Substitutions in a minibinder against a DUF302 domain-containing protein

Target, a DUF302 domain-containing protein: MYNYKKPVTLSYADAVTKVKDELKKEGFGVLTEIDVRQTLKTKLDVDFDDYIILGACNPPLAYQALTAERDIGVLLPCNVVVYVQGGKTFISAVLPTVQLGKVGNPKLLPIAEQVESKLKKVVDAAAR

Starting binder, 66 residues: GNLSEEEKEEIRAIIAAYEEMRSNLMQLLKDEEAKPGPDEEWIEGLQITIAETQARINELYAQLAQ

Backbone model:
Amino acid sequence: MYNYKKPVTLSYADAVTKVKDELKKEGFGVLTEIDVRQTLKTKLDVDFDDYIILGACNPPLAYQALTAERDIGVLLPCNVVVYVQGGKTFISAVLPTVQLGKVGNPKLLPIAEQVESKLKKVVDAAAR
Amino acid sequence: GNLSEEEKEEIRAIIAAYEEMRSNLMQLLKDEEAKPGPDEEWIEGLQITIAETQARINELYAQLAQ
Repeated sequence: MYNYKKPVTLSYADAVTKVKDELKKEGFGVLTEIDVRQTLKTKLDVDFDDYIILGACNPPLAYQALTAERDIGVLLPCNVVVYVQGGKTFISAVLPTVQLGKVGNPKLLPIAEQVESKLKKVVDAAAR
Repeated sequence: GNLSEEEKEEIRAIIAAYEEMRSNLMQLLKDEEAKPGPDEEWIEGLQITIAETQARINELYAQLAQ
């Protein structure tokens, strides 16, 4: 399974704020945001539930990953999504050990494990 | 413990990868500390990452000692 997902009791807006706060505690900055609902409305004139993709970066770990595997940037940054489905808000983070495991570079293992541990803490804390 | 020789070899390979990462992080820290205007937030992030890496290495060595 490529993701770690939990439902949350927070509103969508509060969940986005909480995820960003918890990411910061784990040393991540949010470098990119894609508001999927707004993008789909703008480009296709379709209604979609609230959905945001947050591109999170932990600089020491990202530096190590790019040093070990220069092309790894095609799989970065680490995405965390917050979305509404069926009236319920979810937080879902990528599992880097699954995503990067197919690259076949053993130098990525310690990086993937540490990023994944931190992302699970973020999801768990936001889903409290 | 009752780890197979194959399992022990896998753990040793993982330790080697973590040790290399720790070594690279230590070099980055040393280089930044030597600058005339070091970035304190970068240094802190490196120090935290190094400590977490060492903690994981210690756990892996404890698995070998079982």

The structures and outcomes here all come from computer prediction, and no binding was measured.

Step 1. L28V shortens Leu28, in the binder's first helix, which rests against the target's Tyr63. Is it worth keeping for predicted binding, compared with the template (the best design so far, here the starting one)? Prediction: not especially; binding barely changes. Valine still reaches Tyr63, so a smaller nonpolar side chain seems sufficient. The template stays.

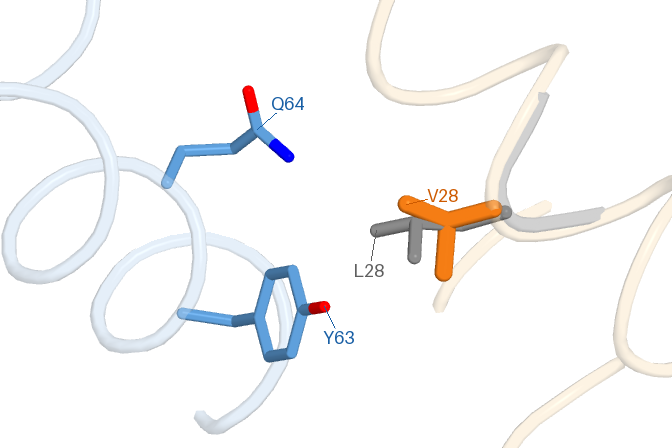
L28V near the target's Tyr63 and Gln64, with the old side chain gray, the new one orange and target residues blue. Here and below, any dashes link polar atoms that lie close in one sampled model; the text follows the consensus of the predictions, so the two can differ.

Step 2. Y18L/E52T alters both helices. Binder Tyr18 lies against the target's Pro110 and hydrogen-bonds to Glu113, while binder Glu52 forms a salt bridge with target Lys118. Is this a predicted upgrade over the template? Prediction: no, it is a large downgrade. No reliable bound arrangement emerges. Leucine lacks the hydroxyl and threonine the charge, so either loss could be responsible.

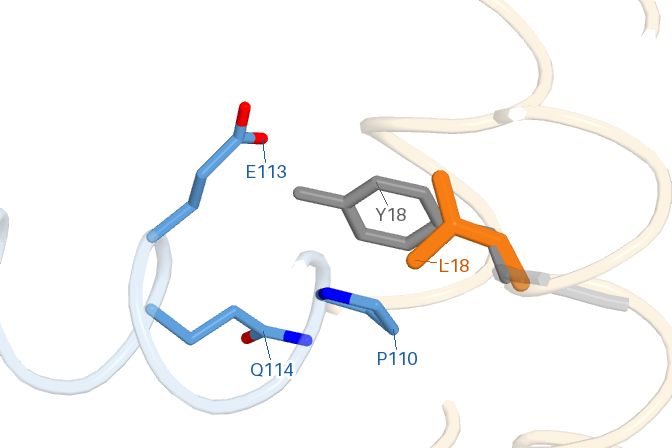
Y18L, overlaid on the template's pose, with target Pro110, Glu113 and Gln114.

Step 3. A17L enlarges Ala17, a first-helix residue touching the target's Pro110. What does it do to predicted affinity? Prediction: it raises it greatly. Leu17 reaches target Pro106 and Lys107 as well as Pro110, although binder Glu20 stops packing against Lys107. Proline rings and the stem of a lysine offer nonpolar surface, which leucine probably covers better than alanine's lone methyl can. This becomes the template.

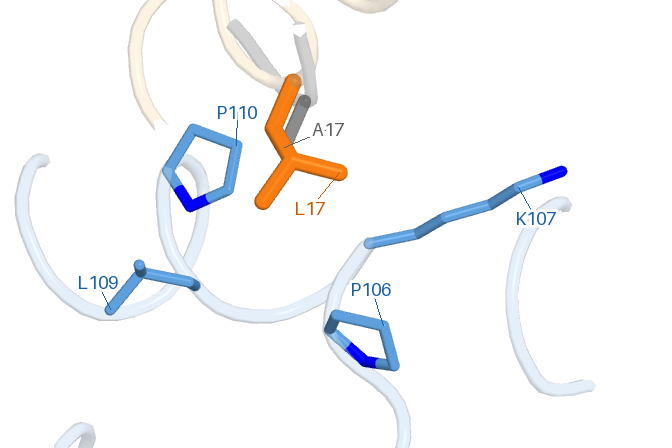
A17L with target Pro106, Lys107, Leu109 and Pro110.

Step 4. L28Q/G45S replaces Leu28, which contacts the target's Tyr63, and Gly45 in the second helix, which grazes target Pro60. Is the pair expected to enhance or reduce affinity? Prediction: to reduce it sharply. The binder cannot be placed with confidence. A polar amide may suit the tyrosine ring poorly, or serine may crowd Pro60; this step cannot separate the two.

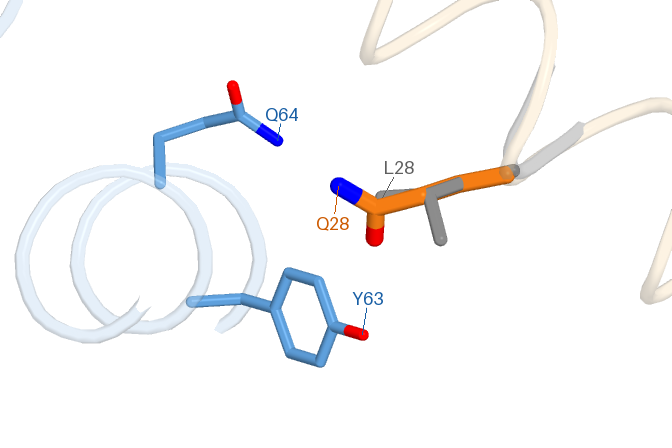
L28Q, overlaid on the template's pose, with target Tyr63 and Gln64.

Step 5. A13R/L28V changes Ala13, a first-helix residue with no consistent target contact, and again shortens Leu28 beside the target's Tyr63. Does it make the modelled association less stable? Prediction: no, it becomes more stable. Val28 keeps the Tyr63 contact, and binder Glu20 again leans on target Lys107. L28V alone was neutral on an earlier template, which hints that Arg13 helps, but the arginine finds no lasting partner and the contacts do not show how it would. Both substitutions join the template.

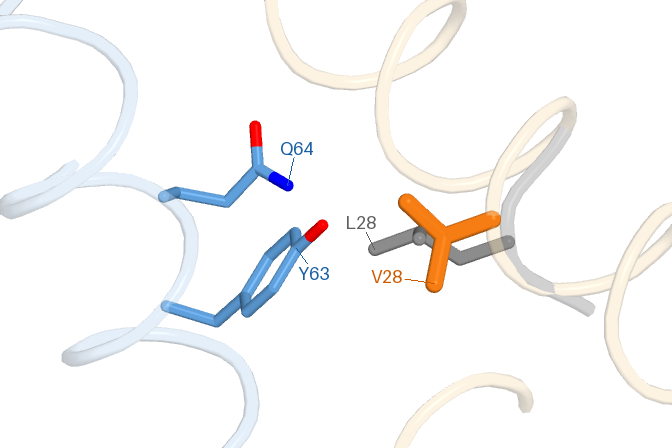
L28V beside target Tyr63 and Gln64.

Step 6. E32S/T53A replaces Glu32, in the first helix and without a regular target contact, and Thr53, in the second helix and hydrogen-bonded to the target's Gln114. Is it worth keeping for predicted binding? Prediction: yes, binding improves. Neither new residue holds a contact, but binder Tyr18 gains a hydrogen bond to Gln114 and binder Leu46 settles against target Pro60. Removing the threonine may free Gln114 for the tyrosine, though neither substitution is tested alone. Both are carried forward.

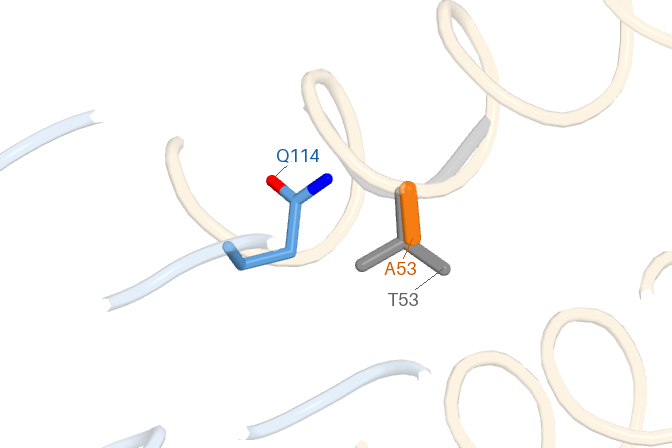
T53A with target Gln114.

Step 7. E20R/E52Q replaces Glu20, in the first helix, and Glu52, which form salt bridges with the target's Lys107 and Lys118 respectively. Is this a predicted upgrade? Prediction: no, it is a steep downgrade. Arg20 still touches Lys107 but brings positive charge next to positive charge, and Gln52 offers Lys118 only a neutral hydrogen bond. Binder Trp42 also loses contact with target Tyr63. The lysines likely prefer acidic partners, though the cost cannot be divided between the sites.

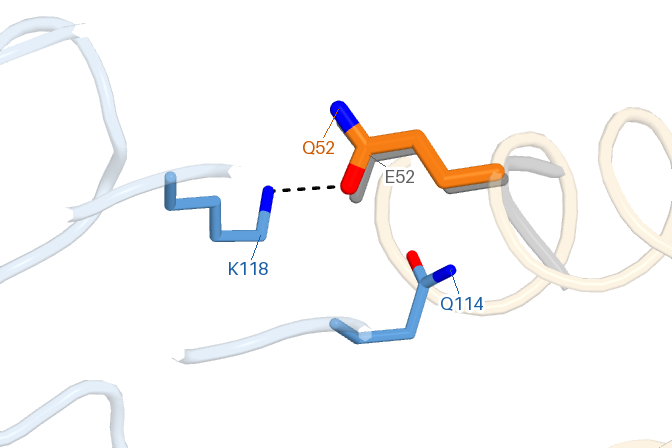
E52Q with target Gln114 and Lys118.

Step 8. L17W puts a bulky ring in place of Leu17, which in the current template contacts the target's Pro106, Leu109 and Pro110. What does it do to predicted affinity? Prediction: it reduces it. Trp17 keeps the prolines but misses Leu109, and a new contact between binder Met21 and target Gln64 does not compensate. Since leucine also beats alanine, this patch seems to favor a medium-sized aliphatic side chain. The template keeps Leu17.

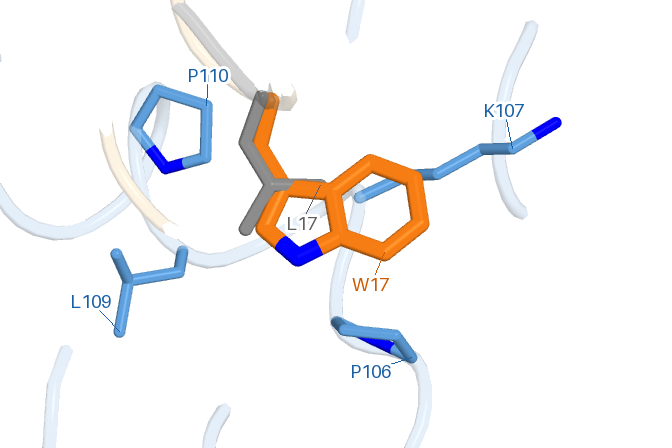
L17W with target Pro106, Lys107, Leu109 and Pro110.

Step 9. R13F/Y18L replaces Arg13, now just brushing the target's Pro106 and Leu109, and Tyr18, which lies against target Pro110 and Gln114 and hydrogen-bonds to Glu113 and Gln114. Is it expected to enhance or reduce affinity? Prediction: to reduce it greatly. The complex has no dependable geometry, as in step 2. Y18L is common to both steps, which casts suspicion on losing the ring and hydroxyl, though it never appears alone.

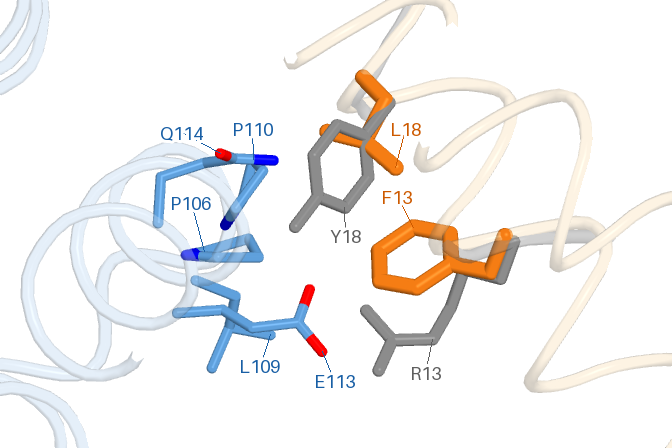
Y18L/R13F with target Pro106, Leu109, Pro110, Glu113 and Gln114.

Step 10. V28I adds a carbon to Val28, which sits against the target's Tyr63. Does it make the modelled association less stable? Prediction: yes, it becomes less stable. Ile28 still touches Tyr63, and binder Met21 gains contact with target Gln64, so the contacts do not explain the decline. Leucine is as large as isoleucine yet matched valine in step 1, so shape may matter more than size. Val28 stays.

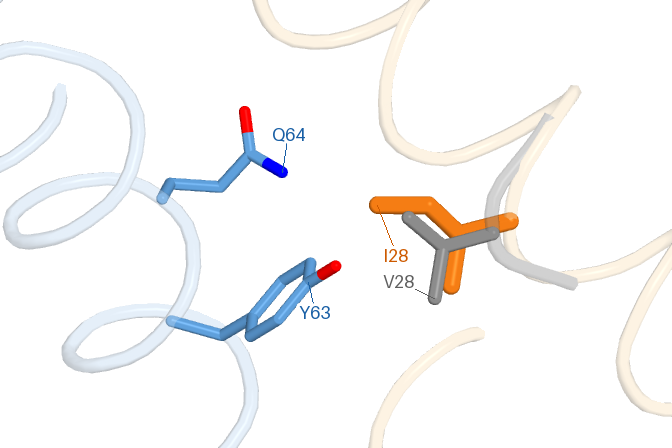
V28I with target Tyr63 and Gln64.

Step 11. L17Y/Y18P changes neighbors in the first helix: Leu17, against the target's Pro106, Leu109 and Pro110, and Tyr18, the hydrogen-bond partner of target Glu113 and Gln114. Is it worth keeping for predicted binding? Prediction: no, binding declines severely. Tyr17 trades Leu109 for target Lys107, and Pro18 retains only Pro110. Binder Ile14 also loses Leu109, while binder Thr49 gains a backbone hydrogen bond with Gln114. Proline cannot supply the tyrosine's hydrogen bonds and tends to distort helices, and the ring at 17 may add to the cost.

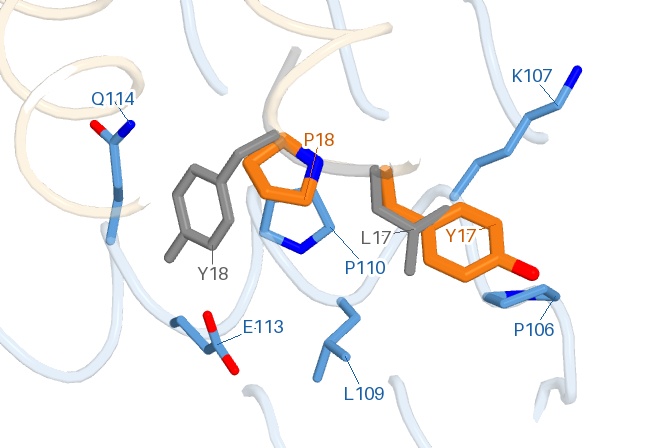
L17Y/Y18P with target Pro106, Lys107, Leu109, Pro110, Glu113 and Gln114.

Step 12. L17M/L25A replaces Leu17, on the target's Pro106, Leu109 and Pro110, and Leu25, further along the first helix against target Gln64. Is this a predicted upgrade? Prediction: no, it is a major downgrade. Met17 keeps the leucine's partners, but Ala25 hardly reaches Gln64. In the binder's second helix, Leu46 loses target Pro60, and Thr49 loses Pro60 and Leu61. Leu25 may help seat both helices, although methionine could share the blame.

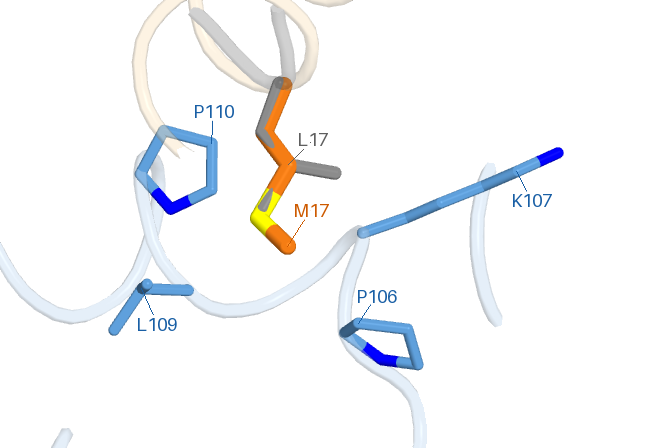
L17M with target Pro106, Lys107, Leu109 and Pro110.

Step 13. L25M/E52L changes Leu25, beside the target's Gln64, and Glu52, the salt-bridge partner of target Lys118. What does it do to predicted affinity? Prediction: it reduces it. Met25 maintains the Gln64 contact, whereas Leu52 only skims target Gln114 and Lys118. The missing charge pair is the more visible explanation, but a poorer fit of methionine remains possible.

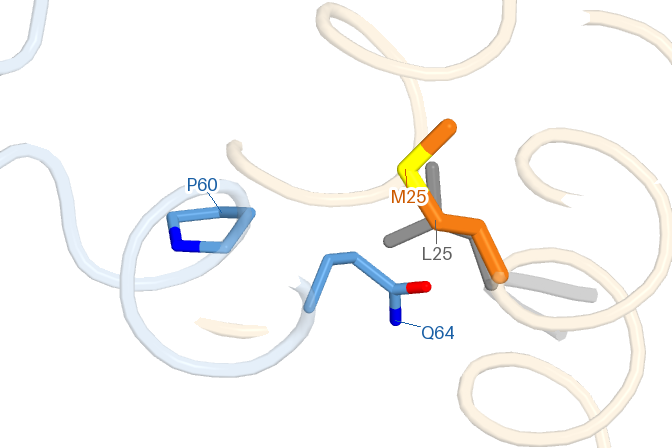
L25M with target Pro60 and Gln64.

Step 14. E20D/G45I shortens Glu20, which lies along the target's Lys107 and pairs with its charge, and enlarges Gly45, at the edge of target Pro60. Is it expected to enhance or reduce affinity? Prediction: to reduce it. Asp20 keeps the negative charge but scarcely reaches Lys107. Ile45 contacts Pro60, yet binder Leu46 loses that proline and binder Trp42 loses target Tyr63. The acid may be too short, the isoleucine may displace its neighbors, or both.

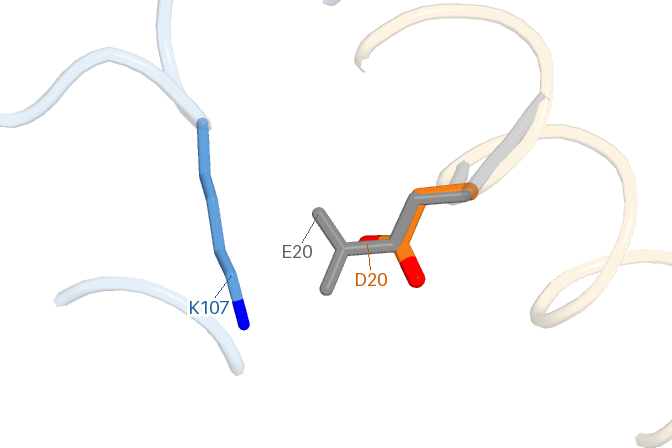
E20D with target Lys107.

Step 15. L17A/Y18D removes Leu17 from the target's Pro106, Leu109 and Pro110, and Tyr18 from target Pro110, Glu113 and Gln114. Does it make the modelled association less stable? Prediction: yes, far less stable. No trustworthy binding mode is found. L17A reverses the favorable substitution of step 3, and aspartate would probably put a negative charge near Glu113 with no ring to cover Pro110.

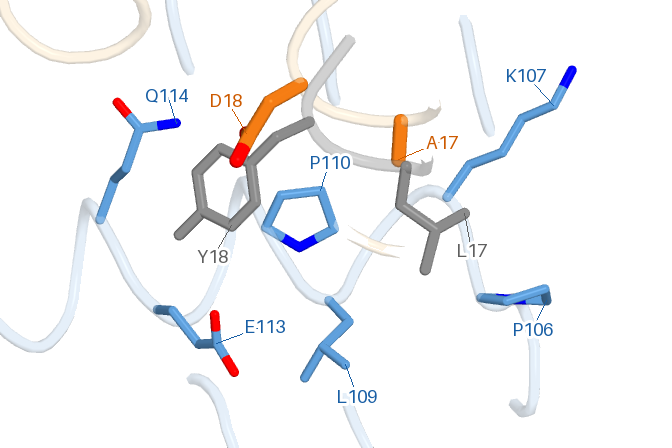
Y18D/L17A with target Pro106, Lys107, Leu109, Pro110, Glu113 and Gln114.

Step 16. M21N/L46Q puts amides in place of Met21, in the first helix against the target's Pro110 and Ile111, and Leu46, in the second helix against target Pro60. Is it worth keeping for predicted binding? Prediction: no, binding falls steeply. Asn21 keeps Pro110 and hydrogen-bonds to target Gln64 and Gln114 but gives up Ile111, while Gln46 still meets Pro60. Binder Tyr18 loses Gln114, and binder Leu17 shifts from target Leu109 to Lys107. Binder Asn24 and Thr49 pick up target Gln64 and Lys118 respectively. The new polar contacts apparently cannot make up for the nonpolar burial lost at one or both sites.

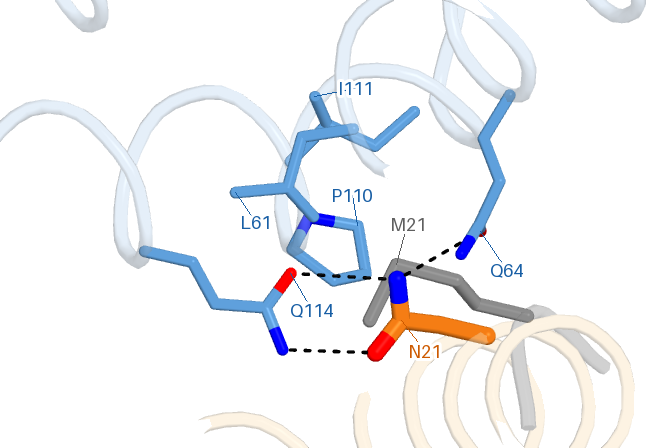
M21N with target Leu61, Gln64, Pro110, Ile111 and Gln114.

Step 17. L25Q gives a polar side chain of similar size to Leu25, which rests against the target's Gln64. Is this a predicted upgrade? Prediction: no, it is a large downgrade. Gln25 still touches Gln64, but binder Leu17 loses target Leu109, and binder Tyr18 loses both its packing and its hydrogen bond with target Gln114. With only one residue changed, this suggests that nonpolar bulk at 25 helps position the first helix, even though its partner is polar.

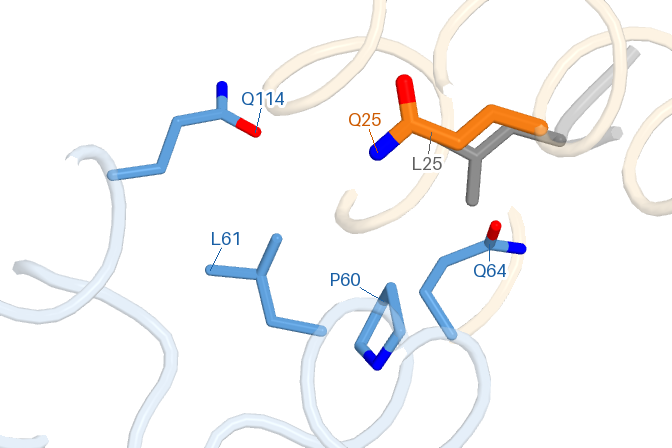
L25Q with target Pro60, Leu61, Gln64 and Gln114.

The best design is the template from step 6, carrying A13R/A17L/L28V/E32S/T53A. It is predicted to bind far better than the starting binder, and its interface is modelled with confidence.

Final binder: GNLSEEEKEEIRRIIALYEEMRSNLMQVLKDSEAKPGPDEEWIEGLQITIAEAQARINELYAQLAQ

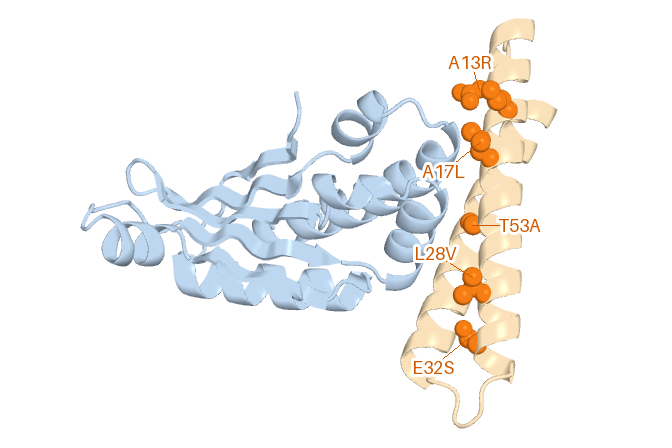
The whole final complex, with the target pale blue, the binder pale orange and side chains that differ from the start as orange spheres.

The predictions favor a binder that covers the target's proline-rich helical surfaces with well-fitted nonpolar side chains. In the binder's first helix, Ile14, Leu17 and Met21 cover target Pro106, Leu109, Pro110 and Ile111, with Leu25 against Gln64 and valine or leucine at 28 against Tyr63. In its second helix, Trp42, Leu46 and Thr49 cover target Pro59, Pro60, Leu61 and Tyr63. The evidence is most direct for leucine at 17 and 25.

The favored polar partners are binder Tyr18, for target Glu113 and Gln114, and glutamates at 20 and 52, for target Lys107 and Lys118, although these are only ever changed in paired substitutions. Binder Thr53's hydrogen bond appears dispensable. The predictions argue against alanine or tryptophan at 17, glutamine at 25 and isoleucine at 28. More tentatively, they argue against replacing Tyr18, shortening or reversing the acid at 20, neutralizing 52, enlarging Gly45, or putting polar side chains at 21, 28 or 46.